Side-chain edits in a minibinder against bacterial ribosomal protein bS20

The binder covers a mostly helical surface of bS20, a protein of the bacterial small ribosomal subunit. This surface is rich in arginine and also includes aromatic side chains and a short loop between helices. All structures and binding effects described here are computed, and none has been measured.

Target sequence: MPHHKSCIKRVRTSKEQHDRNRAFRSQYRSSIRELRTETNKEEAARKYNHVVSIIDQATSRGLIHKNNAARNKSRLALFVNKLP

Starting binder, 74 residues: PYKSLEEAMEDAYRRARGAESLDEANQIALKVQDEYLDSMEAAGVEISEEDLDSLNFEDQDAIKDDVFRRLAAQ

Here is the predicted structure of the unmutated complex.
């Protein structure tokens, strides 16, 4: 017999993980958007630290490449540093 | 080396046809993402914030959704 039940179980489990990661990615995008719209430098610096933690979590979960993560951190740090 | 995001996505779908799990699909998508970013950097092409957001999320999810639909139909 083919491994139909085992295959269906693996597909279902993988989908559940994919759905959880989709929710995390929504949080990730929201945190970056909130930082990018911030105009107060002290508040932006606090939001940046939060975003860095989220970016690191995304990398650890395998949701983005480490090179992409480094690029995002660098671009956001420059954004914060240029605020008056 | 990719010349556009469209080319990278077409390659990602092509490479993912053999994927037997969402984890495998995820690894393929991440590898194509890195190769695309390297290609654009080497060519001196600026990637817009909109395209980068799409690459990180919608395009990444589309590959995995495509693989999921195929595996669920088996």
């Amino acid at each position: 017999m083919p491994h139909h039940k085992s295959c269906i179980k693996r597909v279902r489990t993988s989908k559940e993980q994919h759905d959880r990661n989709r929710a995390f990615r929504s949080q990730y995008r929201s945190s970056i958007r909130e930082l990018r719209t911030e105009t107060n430098k002290e508040e932006a610096a606090r939001k940046y630290n939060h975003v860095v933690s989220i970016i690191d979590q995304a990398t650890s979960r395998g949701l983005i490449h480490k090179n992409n993560a480094a690029r995002n951190k660098s671009r956001l740090a420059l954004f914060v540093n240029k605020l008056p | 080396p990719y010349k556009s995001l469209e080319e990278a996505m077409e390659d990602a779908y092509r490479r993912a046809r053999g994927a037997e799990s969402l984890d495998e699909a995820n690894q393929i998508a991440l590898k194509v993402q890195d190769e695309y970013l390297d290609s654009m950097e080497a060519a001196g092409v600026e990637i817009s914030e909109e395209d980068l957001d799409s690459l990180n999320f919608e395009d990444q999810d589309a590959i995995k959704d495509d693989v999921f639909r195929r595996l669920a139909a088996q």

Each candidate is made from the best design so far, called the parent, and is compared with it.

1. Binder Asn56, in helix 3, is changed to Met. The starting design cannot be placed reliably on the target, so the asparagine has no assignable contacts. Predicted affinity increases, and the candidate becomes the parent. Met56 lies against target Tyr28 and Ile64, suggesting that a flexible nonpolar chain anchors this hydrophobic patch better than a short amide.

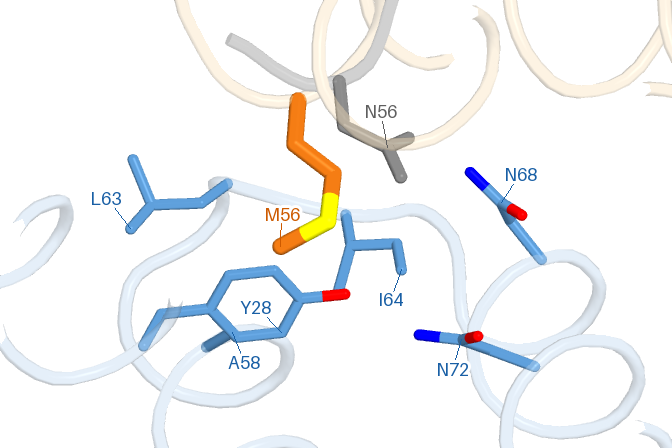
Asn56 to Met, with the old side chain in gray, the new one in orange, and target residues including Tyr28, Leu63 and Ile64 in blue. In every panel, a dashed line is a polar contact in that particular model; the description keeps to bonds found in a majority of the models.

2. The edit is Leu52 to Glu in helix 3, where the leucine only grazes target Asn68, Asn72 and Arg75. It is predicted to be neutral, and the parent stays. Glu52 forms a salt bridge with target Arg75, whose benefit may be offset by the cost of stripping water from the carboxylate.

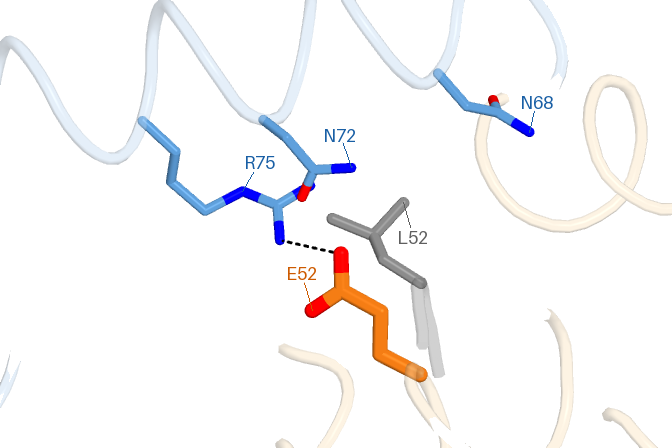
Leu52 to Glu, beside target Asn68, Asn72 and Arg75.

3. Asn26 to Tyr replaces a helix 2 residue that hydrogen-bonds to the backbone of target Gly62. The candidate is a poorer predicted binder and is dropped. Its placement is uncertain, but the bulky ring probably cannot reproduce the small amide's bond to the target loop.

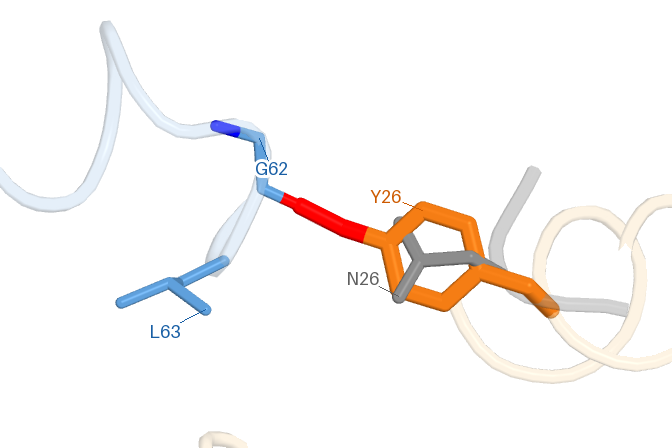
Asn26 to Tyr, near target Gly62 and Leu63.

4. Binder Phe57, which rests on target Arg25 and Tyr28 from helix 3, becomes Gln. The calculation disfavors this edit and yields no dependable binding arrangement. Glutamine presumably lacks the broad nonpolar face needed to cover the tyrosine ring and the arginine's aliphatic stem. Phe57 is retained.

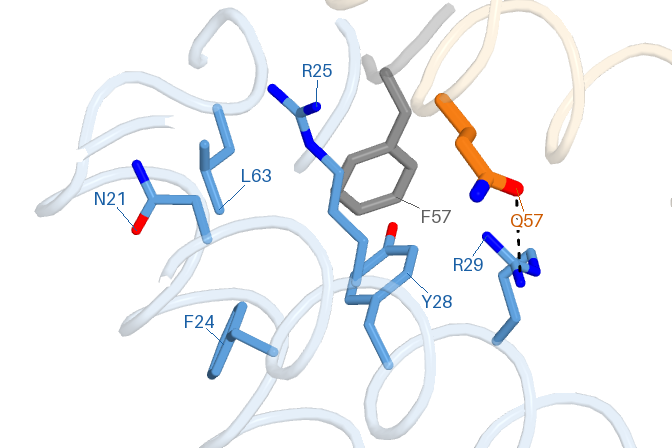
Phe57 to Gln, with target Phe24, Arg25, Tyr28 and Leu63.

5. Glu49 to Asp shortens a helix 3 side chain that forms a salt bridge with target Arg36. The edit is predicted to boost binding and is carried forward. Asp49 keeps that bridge, adds another to target Arg75 and touches target Ile32, while binder Leu52 settles against target Asn72. The shorter acid may allow a snugger fit at this end of the helix.

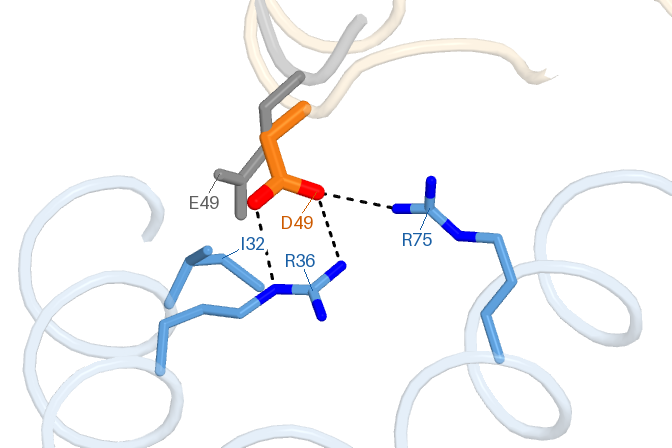
Glu49 to Asp, with target Ile32, Arg36 and Arg75 and the old binder overlaid on the new pose.

6. Leu52 to Glu is now made in the Asp49 parent, where the leucine contacts target Asn72. Predicted affinity decreases, so Leu52 remains. Glu52 again pairs with target Arg75, and binder Asp49 gains packing against target Arg36, but binder Phe57 loses target Phe24. Because Asp49 already engages Arg75, a second acid may add more repulsion than attraction, which would explain the difference from candidate 2.

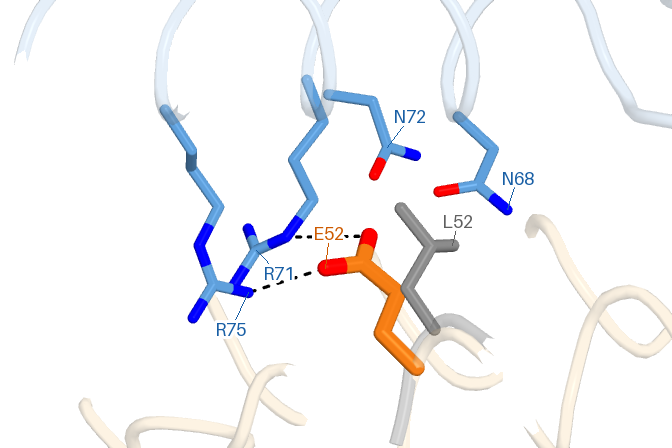
Leu52 to Glu, with target Asn68, Arg71, Asn72 and Arg75 and the old binder overlaid on the new pose.

7. This candidate combines Asp38 to Thr in helix 2 with Gln60 to Met in helix 3. Asp38 forms a salt bridge with target Arg71, and Gln60 hydrogen-bonds to the backbone of target Gly62. The result is a far better predicted binder, and both edits are kept. Thr38 hydrogen-bonds to Arg71, Met60 brushes target Gly62 and Leu63, and the backbone of binder Gln33 gains a bond to target Asn68. These modest changes do not readily explain so large a gain, and neither edit can be credited alone.

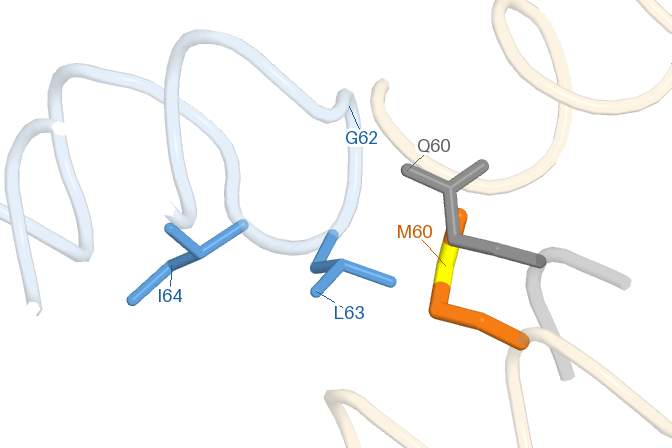
Gln60 to Met, beside target Gly62, Leu63 and Ile64.

8. Leu37 to Gly removes a helix 2 side chain that leans on target Asn68. The candidate is favored by the calculation and becomes the parent. Gly37 scarcely meets target Asn68 and Arg71, and the binder shifts, bringing its Glu46 against target Arg75 and its Met60 against target Leu63. Binder Gln33 gives up a hydrogen bond to Asn68. Glycine usually destabilizes helices, but removing bulk here may let other residues seat more closely.

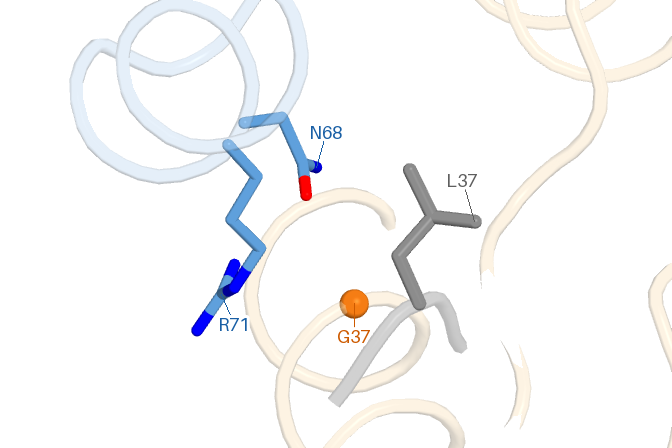
Leu37 to Gly, near target Asn68 and Arg71.

9. Phe57 to Met replaces the ring that now contacts target Phe24, Arg25, Tyr28 and Leu63. Predicted affinity decreases sharply, and the parent stands. Met57 retains these partners except Leu63. Binder Asp34 also loses packing against target Asn67, although binder Gln33 regains its bond to target Asn68. Together with candidate 4, this suggests that the site needs the ring's size and shape as well as its hydrophobicity.

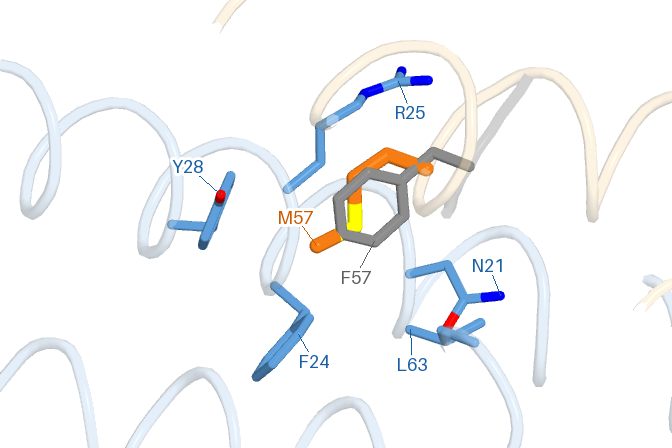
Phe57 to Met, among target Phe24, Arg25, Tyr28 and Leu63.

10. Thr38 to Arg is paired with Met60 to Gln. In the parent, Thr38 hydrogen-bonds to target Arg71 and Met60 rests against target Leu63. The pair is predicted to be deleterious and is discarded. Arg38 puts a positive charge near Arg71, while Gln60 bonds to the backbone of target Gly62 and Leu63, and binder Gln33 gains a bond to target Asn68. Charge repulsion, lost nonpolar contact or both could outweigh the added bonds.

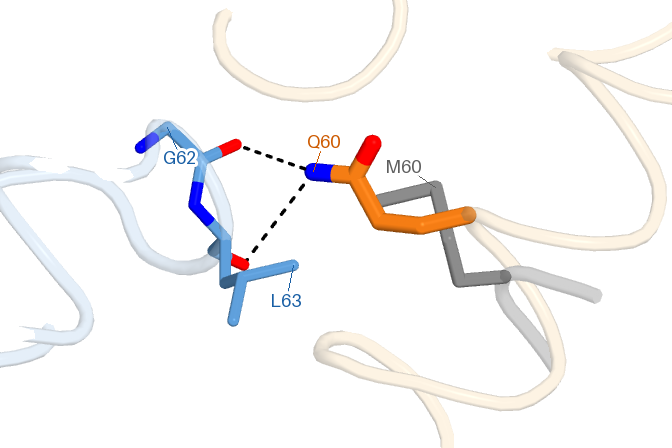
Met60 to Gln, beside target Gly62 and Leu63.

11. Binder Asp34, in helix 2, becomes Met. The aspartate lies against target His65 and Asn67, hydrogen-bonds to the latter and forms a salt bridge with target Arg71. Predicted affinity is essentially unchanged, and Asp34 stays. Met34 preserves the packing without the polar bonds, so those bonds may contribute little net energy, or nonpolar contact may compensate.

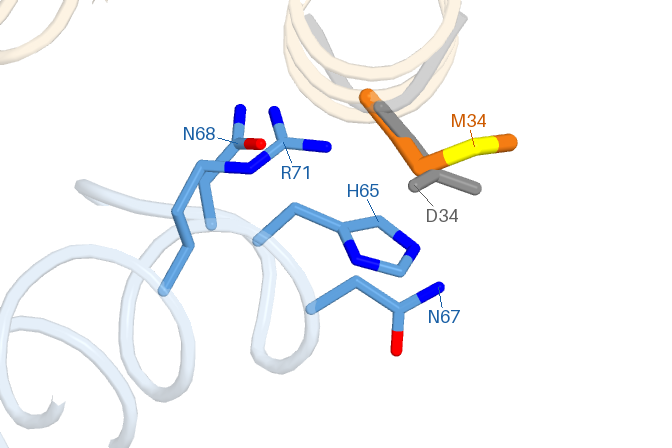
Asp34 to Met, with target His65, Asn67 and Arg71.

12. Leu52 to Lys places a positive charge where the leucine touches target Ile64 and Asn72. The calculation favors neither design, and the parent is kept. Lys52 still contacts Asn72 but approaches target Arg36, and binder Asp49 loses its bridge to target Arg75. These seemingly unfavorable changes do not explain the neutral result.

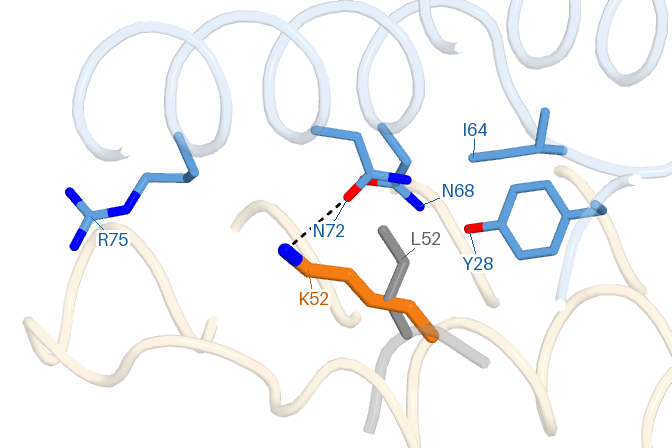
Leu52 to Lys, near target Ile64, Asn72 and Arg75.

13. The same leucine, in contact with target Ile64 and Asn72, undergoes the edit Leu52 to Ile. This is predicted to be neutral and is not adopted. Ile52 keeps only the contact with Asn72, implying that reaching Ile64 from this position matters little.

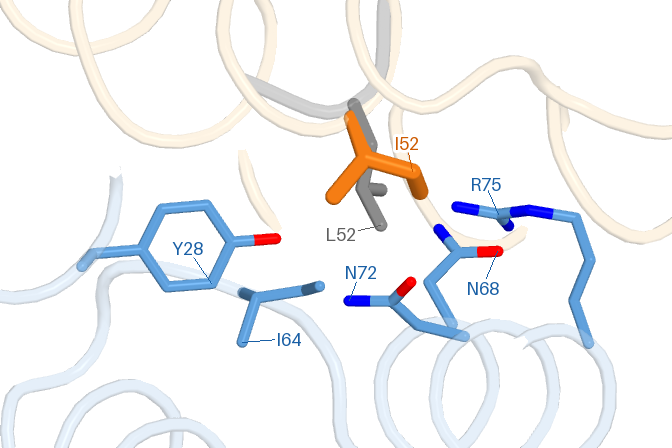
Leu52 to Ile, near target Ile64, Asn72 and Arg75.

14. Asp34 to Phe accompanies Phe57 to Ser. Asp34 engages target His65, Asn67 and Arg71, while Phe57 covers target Phe24, Arg25, Tyr28 and Leu63. The candidate is a much poorer predicted binder and is set aside. No trustworthy placement emerges. Loss of the Phe57 ring is a plausible cause given candidates 4 and 9, although the effect of Phe34 cannot be separated.

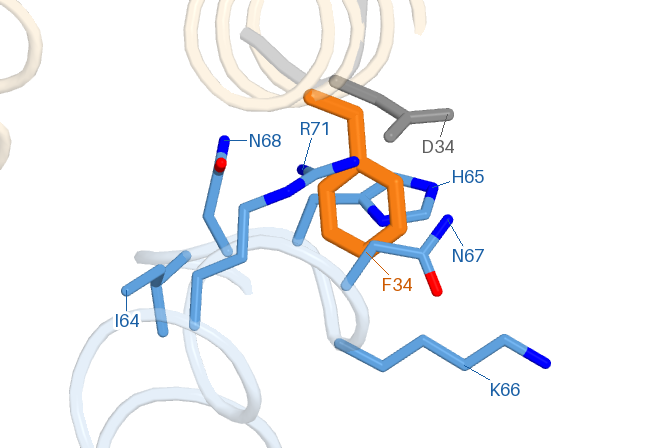
Asp34 to Phe, with target His65, Asn67 and Arg71 and the variant overlaid on the parent's pose.

15. Met56 to Phe enlarges the side chain lying against target Tyr28, Leu63 and Ile64. The edit is predicted to diminish binding, so Met56 remains. Phe56 keeps Tyr28 and Ile64 but trades Leu63 for target Asn68 as the binder shifts. Binder Leu52 loses target Asn72, while binder Gln33 and Glu46 gain polar bonds to target Asn68 and Arg75, respectively. The rigid ring probably fits this patch less well than flexible methionine.

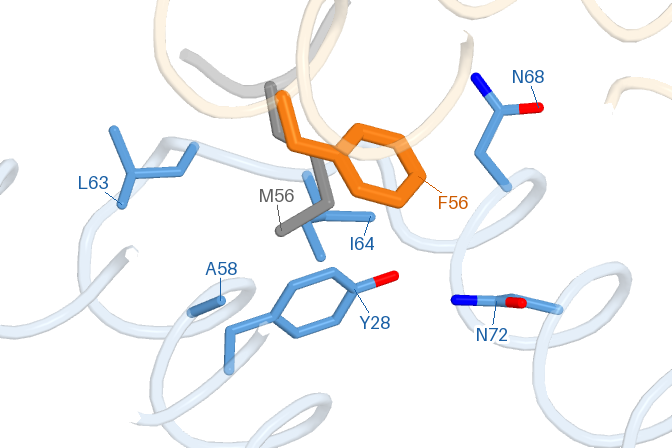
Met56 to Phe, among target Tyr28, Leu63, Ile64 and Asn68.

16. Leu30 to Pro alters a helix 2 residue that sits on target Gly62, Ile64 and His65. The calculation strongly disfavors it, and the parent is kept. Pro30 makes only glancing contact with Gly62 and His65. The binder moves, and its Asn26, Asp34 and Phe57 lose contacts with target Gly62, Asn67 and Phe24, respectively, although its Asp61 pairs with target Arg25. Proline likely both removes packing and distorts the helix.

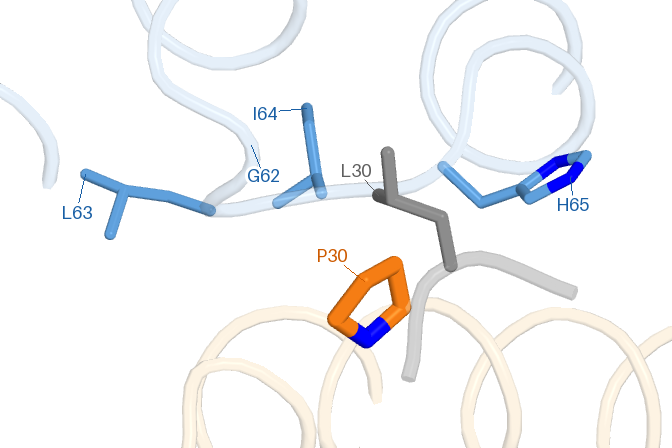
Leu30 to Pro, beside target Gly62, Leu63, Ile64 and His65.

17. Gln33 to Val in helix 2 is combined with Glu58 to Gln in helix 3. Gln33 hydrogen-bonds to the backbone of target Leu63 and His65, touches target Ile64 and bonds through its own backbone to target Asn68. Glu58 forms a salt bridge with target Arg25. Predicted affinity decreases greatly, and neither edit is kept. Val33 and Gln58 merely skim target Asn68 and Arg29, respectively. The shifted binder gains contacts with target Ser14 and Arg25 through its Leu22 and Asp61, but loses packing by its Glu46 and Met60. The lost loop bonds, the lost charge or both may be responsible.

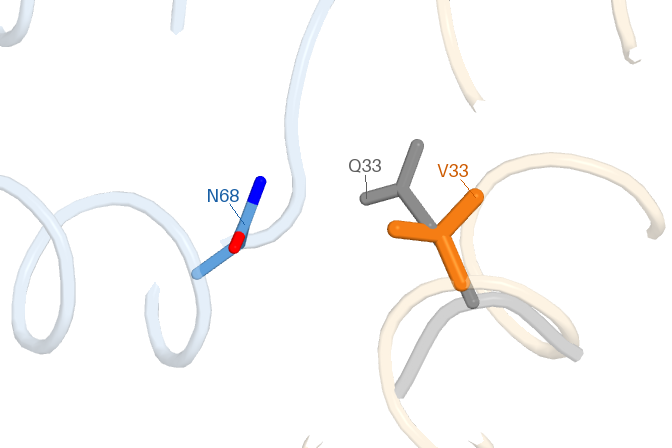
Gln33 to Val, with target Asn68 and the old binder overlaid on the new pose.

18. Gln33 to Tyr is made together with Met60 to Gln. Gln33 grips the target loop from Leu63 to His65, and Met60 contacts target Leu63. The combination is predicted to be deleterious and is dropped. Tyr33 retains only its backbone bond to target Asn68, whereas Gln60 still meets Leu63. Losing the loop bonds is a likely cost, but Met60 to Gln also occurs in disfavored candidate 10 and may contribute.

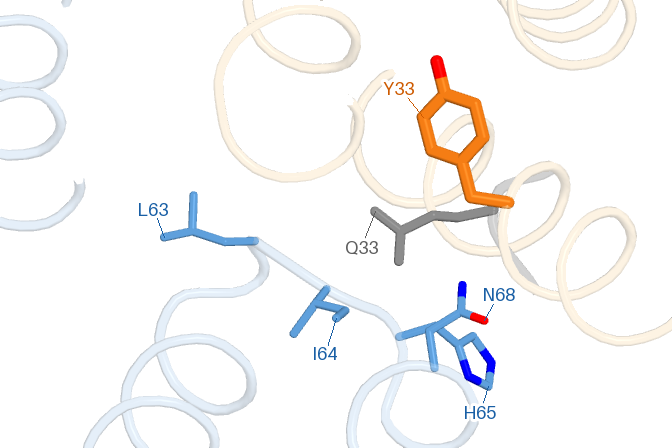
Gln33 to Tyr, with target Leu63, Ile64, His65 and Asn68.

19. Thr38 to Ile is joined by Leu52 to Phe. Thr38 hydrogen-bonds to target Arg71, and Leu52 touches target Ile64 and Asn72. Predicted binding stays about level, leaving the parent in place. Phe52 extends its contacts to target Asn68, Arg71 and Arg75, and binder Leu55 reaches Ile64. However, Ile38 hardly engages Arg71, and binder Asp34 loses its salt bridge there and its packing against target Asn67. The gains and losses may cancel.

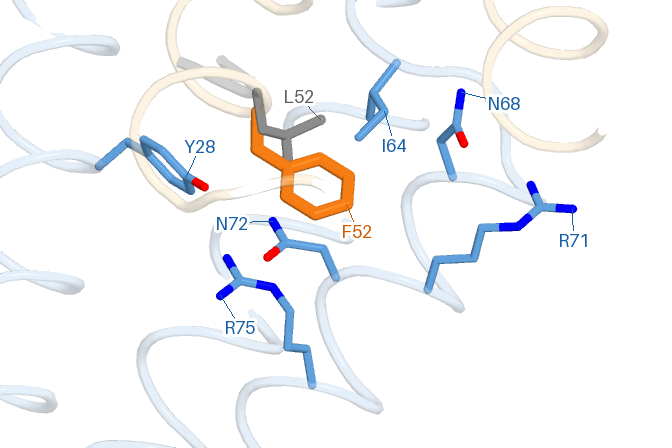
Leu52 to Phe, among target Ile64, Asn68, Arg71, Asn72 and Arg75.

The best design overall is candidate 8, which carries Leu37 to Gly, Asp38 to Thr, Glu49 to Asp, Asn56 to Met and Gln60 to Met. It is a far better predicted binder than the starting design, and its interface is modelled with confidence.

Final sequence: PYKSLEEAMEDAYRRARGAESLDEANQIALKVQDEYGTSMEAAGVEISDEDLDSLMFEDMDAIKDDVFRRLAAQ

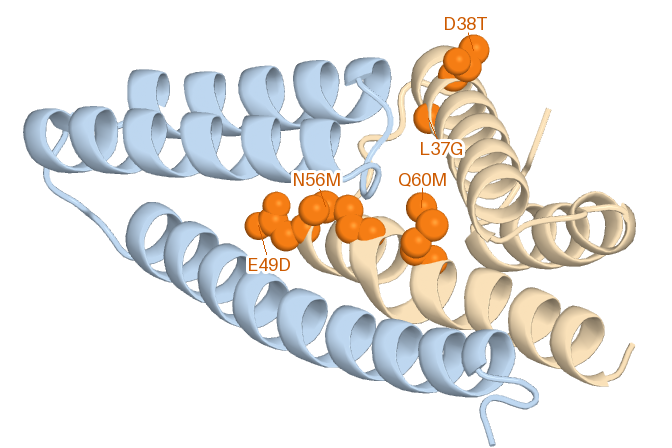
The whole final complex, with the target in pale blue, the binder in pale orange and side chains that differ from the start as orange spheres.

Against this target, the predictions favor a nonpolar core covering target Phe24, Tyr28, Leu63 and Ile64. Binder position 57 does best with phenylalanine's ring and position 56 with flexible methionine. Along the target loop from Gly62 to His65, the favored arrangement has binder Leu30 supplying packing and the amides of binder Asn26 and Gln33 bonding to the backbone, although Gln33 is edited only in combinations. Binder Thr38 and Met60 are favored as a pair, and glycine is preferred to leucine at position 37.

Around this core, binder Glu41, Asp49, Asp53 and Glu58 meet the target's arginines, with the shorter acid preferred at position 49. An extra salt bridge does not guarantee a predicted gain, and binder positions 34 and 52 tolerate some substitution without improvement. The predictions argue against replacing binder Phe57, introducing aromatic bulk at 26 or 56, putting proline at 30, or adding an acid at 52 alongside Asp49. Less certainly, they also disfavor a positive charge at binder position 38, facing target Arg71.